# Designing a minibinder against haloalkane dehalogenase

The target is a haloalkane dehalogenase from Gammaproteobacteria, a type of enzyme that cleaves carbon–halogen bonds. All structures and outcomes here are computed predictions, not assay results.

Target sequence: MKTITSAVLGLVAYSSVASANQSVHEHDYQYVEINGNKLAYACKGEGETTALLLAGMGLDAHETYKNTIHNIKPKGYRLCFYDRAGTGKSTFAKPRVRTMLELTQELEAFTQATKMDNLVLVPHSFGGFVARAYANRNPEKVKGMVLIDIAHESWYHDMKSKMSKEAWKIMEWIINWERDTHSLEDFEEASAHTEMYKINQKMPVTILSRGIPYVTIRSTGMSYADVDVYTQTSKDSQIKLQEIGDNVTPITMKYASHLFDETDPFIAIKYIEEMVKKVQ

Starting binder, 92 residues: RRRRRRRRRRRLVRRLAPLMLRYLQAGEEEKEPILREIREFFDDDDVILQEVVEADEMVREALPNFDEREFRREFYALLRAVMGNRFRFIRL

The site includes a target helix bearing Lys169, Ile170, Trp173, Ile174, Trp177 and Thr181, which the binder meets with helices 3 and 4. The binder's C-terminal loop runs past target Tyr214 toward Met57, Ser125 and Phe126.

Each step makes substitutions in the parent, the best design so far, and is judged against it.

## Step 1: Positions 79, 91 and 92

Changing binder leucine 79 to valine, arginine 91 to leucine and leucine 92 to phenylalanine is computed to be favorable. Val79 still touches target Trp173. In the loop, Leu91 trades arginine's polar contacts, including a salt bridge to target Glu63, for packing against target Met171, Ile174, Ile217 and Tyr230. Phe92 keeps the terminal backbone hydrogen bonds and also reaches target Trp155. Better hydrophobic burial may explain the gain. All three carry forward.

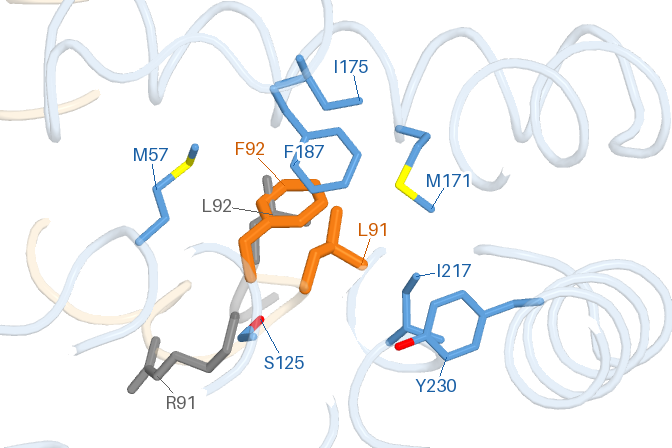
Arginine 91 to leucine and leucine 92 to phenylalanine (old side chains gray, new orange), with target residues including Met57, Met171 and Ile217 in blue. Dashes in these pictures mark polar contacts in a single prediction; a bond that most other predictions lack is treated as absent in the text.

## Step 2: Positions 50, 91 and 92

With glutamine 50 to leucine, leucine 91 to isoleucine and phenylalanine 92 to leucine, the modelled interaction gets far weaker. In the parent, Gln50 of helix 3 rests against target Ile170 and Gly221, while the other two supply hydrophobic loop contacts. The variant cannot be placed reliably, so the cause is unresolved. The parent stays.

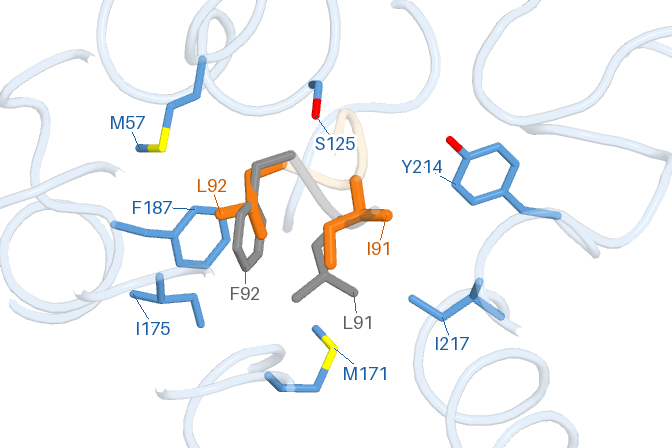
Leucine 91 to isoleucine and phenylalanine 92 to leucine, near target Met57, Met171 and Phe187.

## Step 3: Positions 2, 80 and 89

Arginine 2 to phenylalanine, arginine 80 to tyrosine and phenylalanine 89 to leucine together weaken the modelled interaction. Position 2 has no stable target contact either way. On helix 4, Tyr80 meets target Trp177 but loses arginine's hydrogen bond to the target's Thr181 backbone. Leu89 gives up target Leu259 and a backbone hydrogen bond to target Tyr214. Either position could be responsible, and the set is dropped.

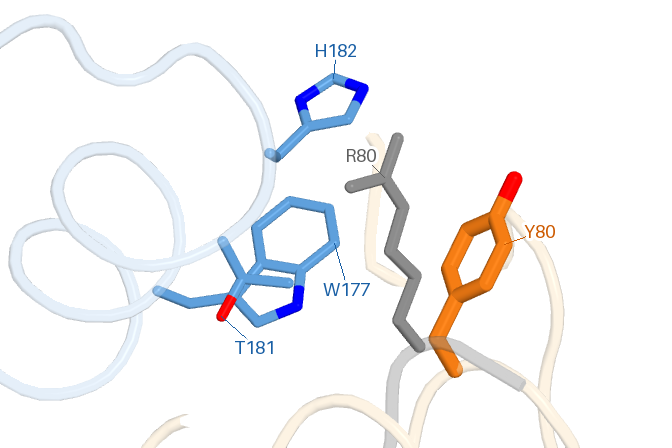
Arginine 80 to tyrosine, with target Trp177, Thr181 and His182.

## Step 4: Positions 53, 76 and 89

Changing valine 53 to alanine, tyrosine 76 to histidine and phenylalanine 89 to tryptophan is computed to be strongly unfavorable. The parent's Val53 and Tyr76 touch target Trp173 from separate helices, so shrinking both may strip away packing. No dependable pose is available to confirm this, and the parent stands.

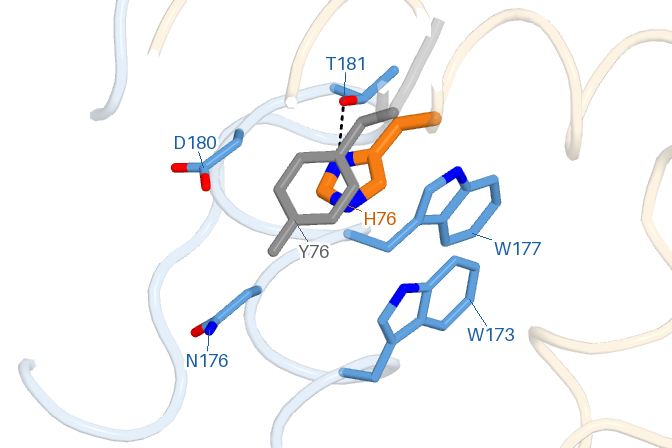
Tyrosine 76 to histidine, near target Trp173, Trp177 and Asp180.

## Step 5: Positions 45 and 61

With aspartate 45 to asparagine and glutamate 61 to alanine, the modelled interaction gets stronger. These positions, on helices 2 and 3, have no lasting target contact before or after. Binder Phe89 newly touches target Ile174, but the contacts offer no direct explanation. Both substitutions are kept.

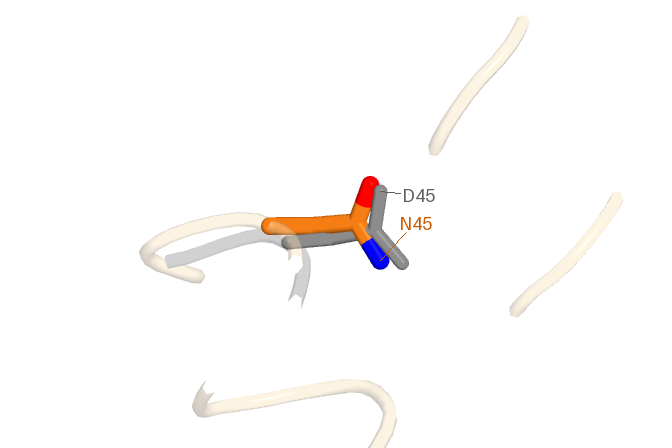
Aspartate 45 to asparagine, with no target residue close enough to draw.

## Step 6: Positions 48 and 49

Isoleucine 48 to threonine with leucine 49 to valine is computed to be unfavorable. Thr48, in the loop before helix 3, and Val49 both gain hydrogen bonds to the target's Thr220 backbone. However, position 49 loses target Trp173, and binder Val53, Val79 and Phe89 each lose some packing. Added hydrogen bonds need not bring a net gain, since polar groups must shed water to form them. The pair is discarded.

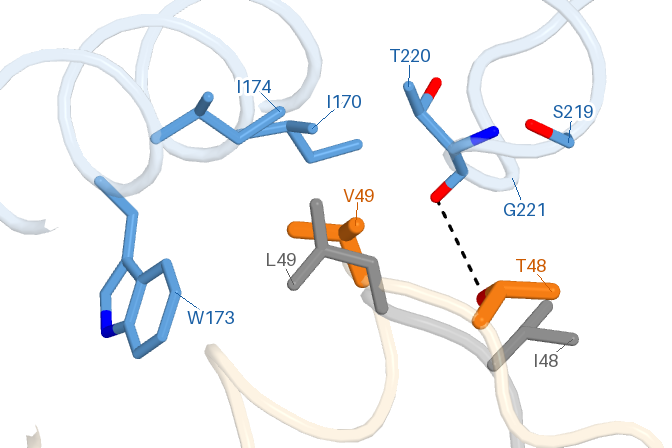
Isoleucine 48 to threonine and leucine 49 to valine, near target Trp173, Thr220 and Gly221.

## Step 7: Positions 49 and 80

Leucine 49 to phenylalanine and arginine 80 to leucine make the modelled interaction much weaker. Phe49 keeps target Trp173 and Ile174 but loses Ile170 and Thr220. Leu80 touches target Trp177, Thr181 and His182, where this parent's arginine touches only Trp177. An ill-fitting ring or the lost positive charge may be the cost. Neither is kept.

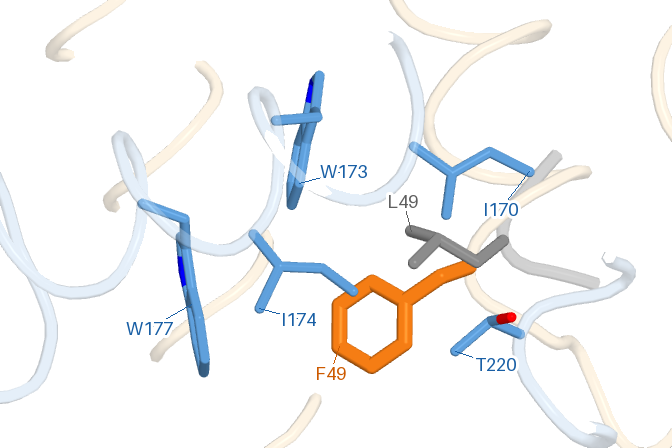
Leucine 49 to phenylalanine, among target Ile170, Trp173, Ile174 and Thr220.

## Step 8: Positions 9 and 90

Arginine 9 to asparagine plus isoleucine 90 to tryptophan is computed to be roughly neutral. Binder helix 1 loses a salt bridge to target Glu166. Trp90 lies against target Leu59 and Leu259 as isoleucine does, and the backbone hydrogen bond to target Tyr214 passes to binder Phe89. The larger ring finds no new partners, and the parent is retained.

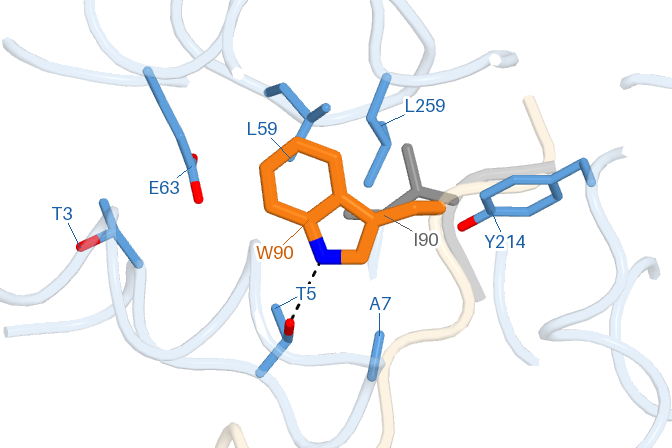
Isoleucine 90 to tryptophan, near target Leu59, Tyr214 and Leu259.

## Step 9: Positions 53 and 75

After valine 53 to leucine and phenylalanine 75 to alanine, the modelled interaction is far weaker. The parent's Val53 sits against target Lys169, Ile170 and Trp173, while Phe75 on helix 4 only grazes that tryptophan. Leucine may crowd the interface, or alanine may loosen the binder's fold, but the pose is too uncertain to tell. The parent remains.

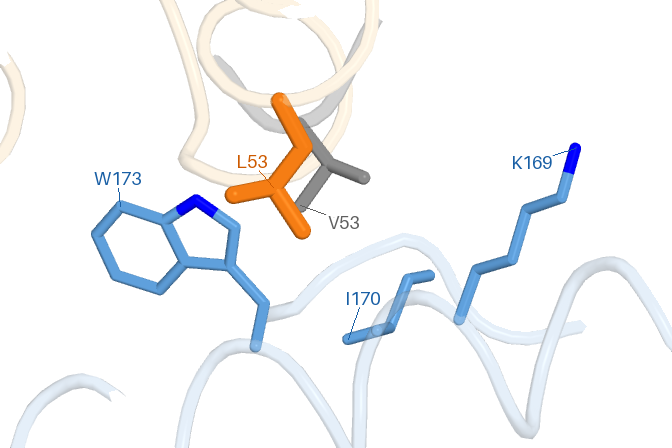
Valine 53 to leucine, laid onto the parent's pose beside target Lys169, Ile170 and Trp173.

## Step 10: Positions 43 and 46

Changing aspartate 43 to isoleucine and aspartate 46 to glycine is computed to be favorable. Neither position, in helix 2 and the following loop, holds a target contact before or after. As in step 5, acidic side chains disappear, so overall charge or local conformation may matter. The variant becomes the parent.

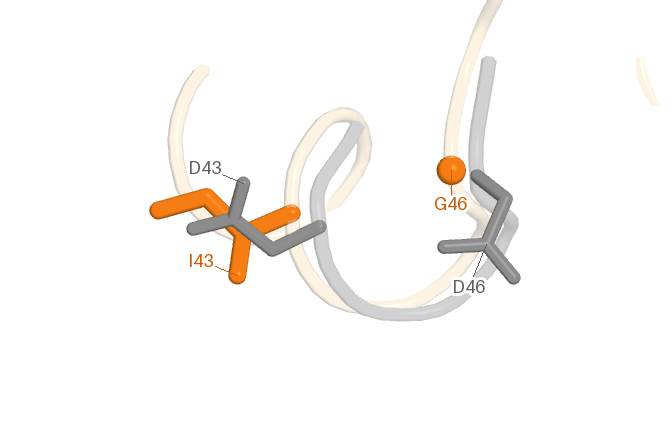
Aspartate 43 to isoleucine and aspartate 46 to glycine, with no target residue near enough to show.

## Step 11: Positions 76 and 87

Tyrosine 76 to leucine and phenylalanine 87 to alanine greatly weaken the modelled interaction. Leu76 retains target Trp173 and Trp177 but no longer reaches Asn176, Asp180 or Thr181. In the binder's loop, Phe87 covers both tryptophans, whereas alanine only brushes Trp177. Broad aromatic faces probably suit this surface better. Both substitutions are dropped.

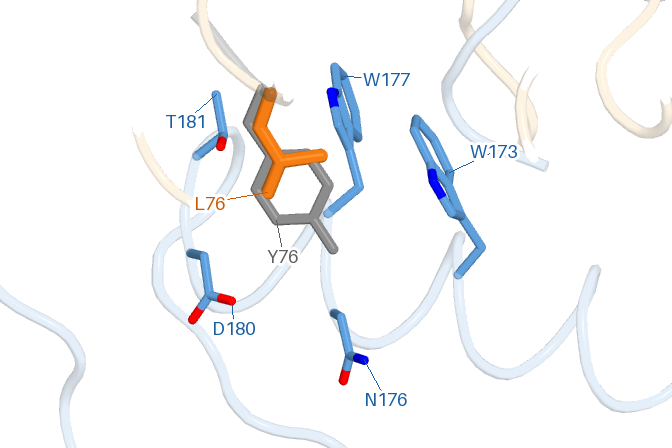
Tyrosine 76 to leucine, with target Trp173, Asn176, Trp177, Asp180 and Thr181.

## Step 12: Positions 49, 80 and 90

With leucine 49 to isoleucine, arginine 80 to lysine and isoleucine 90 to glycine, the modelled interaction gets stronger. Ile49 keeps only target Ile174. Lys80 preserves this parent's hydrogen bond to the target's Thr181 backbone and adds packing against Trp177 and His182. Gly90 gives up side-chain packing but still hydrogen-bonds to target Tyr214.

Binder Phe75, Tyr76 and Phe89 also gain contacts with the target's tryptophans, so a better fit there may outweigh the losses. All three substitutions carry forward.

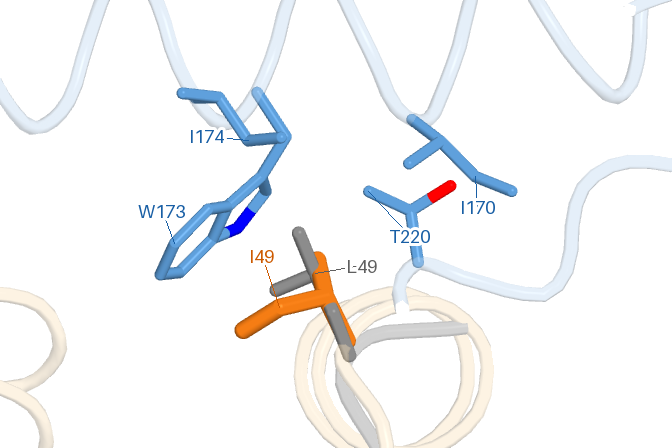
Leucine 49 to isoleucine, near target Ile170, Trp173, Ile174 and Thr220.

## Step 13: Positions 76, 80 and 89

Changing tyrosine 76 to lysine, lysine 80 to glutamate and phenylalanine 89 to arginine is computed to be unfavorable. The binder shifts, and Lys76 touches only target Thr181. Glu80 hydrogen-bonds to target His182 instead of Thr181. Arg89 leaves target Ile174, Trp177 and Tyr214 for Leu59, Leu259 and a salt bridge with Glu262. These contacts apparently cannot replace the aromatic packing, and the parent stays.

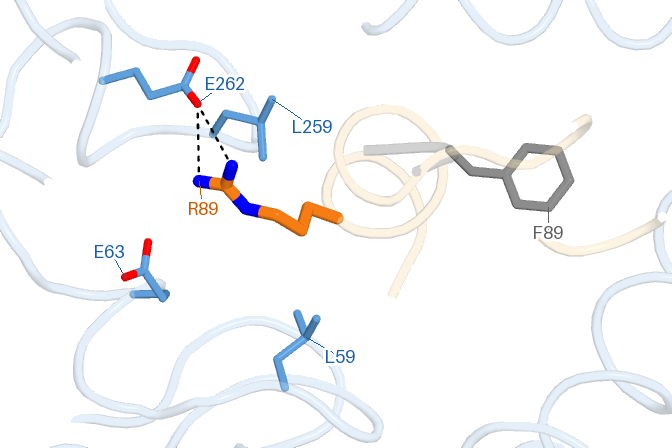
Phenylalanine 89 to arginine, with the old binder laid onto the new pose near target Leu59, Leu259 and Glu262.

## Step 14: Positions 57 and 88

Glutamate 57 to arginine with arginine 88 to lysine leaves the modelled interaction weaker. In the loop, Lys88 still touches target Leu59. On helix 3, Arg57 loses glutamate's salt bridge to target Lys169, and the pose moves. Placing a positive charge near that lysine is the likelier cause. The pair is set aside.

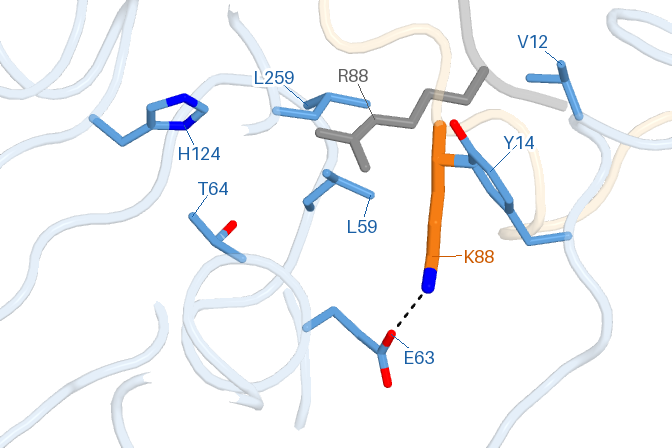
Arginine 88 to lysine, near target Leu59, Glu63 and Leu259.

## Step 15: Positions 53, 57 and 88

Valine 53 to proline, glutamate 57 to glycine and arginine 88 to alanine are together computed to be highly unfavorable. They replace side chains touching target Lys169, Trp173 and Leu59, and no trustworthy pose emerges. Proline and glycine may also destabilize helix 3. The parent is retained.

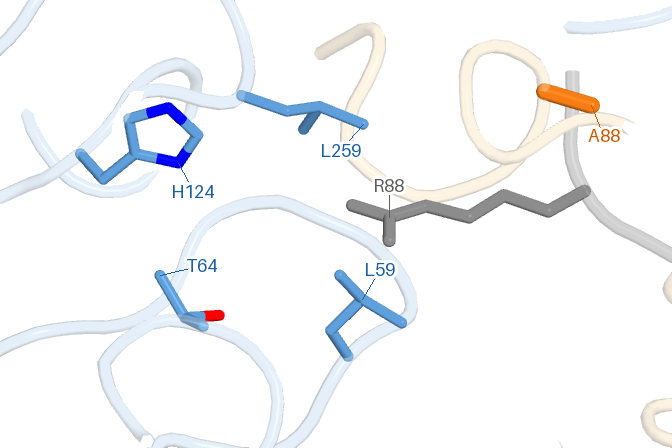
Arginine 88 to alanine, with target Leu59, Thr64, His124 and Leu259.

## What this target wants from a binder

The best design comes from step 12 and combines the substitutions of steps 1, 5, 10 and 12. Its modelled interaction is far stronger than the starting binder's, and its interface is predicted with confidence.

Final binder: RRRRRRRRRRRLVRRLAPLMLRYLQAGEEEKEPILREIREFFIDNGVIIQEVVEADEMVRAALPNFDEREFRREFYALVKAVMGNRFRFGLF

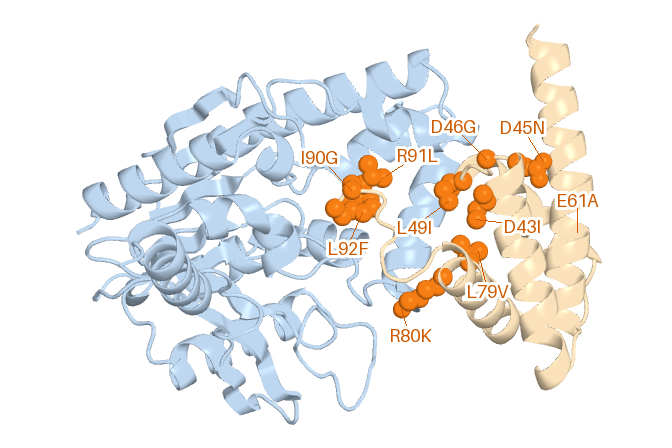
The final complex, with the target pale blue, the binder pale orange and side chains that differ from the start as orange spheres.

Because no substitution is tested alone, preferences at single positions are inferences. The predictions favor covering target Trp173 and Trp177 with aromatic side chains at binder positions 75, 76, 87 and 89, supported by compact hydrophobic Ile49, Val53 and Val79. Around this patch, they favor binder Glu57 opposite target Lys169, and a long, positive hydrogen-bond donor such as Lys80 near target Thr181.

In the binder's terminal loop, they favor hydrophobic Leu91 and Phe92, with backbone hydrogen bonds to target Met57, Ser125, Phe126 and Tyr214. Position 90 appears to need no side chain, and fewer acidic residues outside the interface may help.

The predictions argue against stripping the aromatic cover, reversing the charge at 57 or removing the positive charge at 80. They also discourage replacing Val53, since every variant that does so lacks a reliable pose.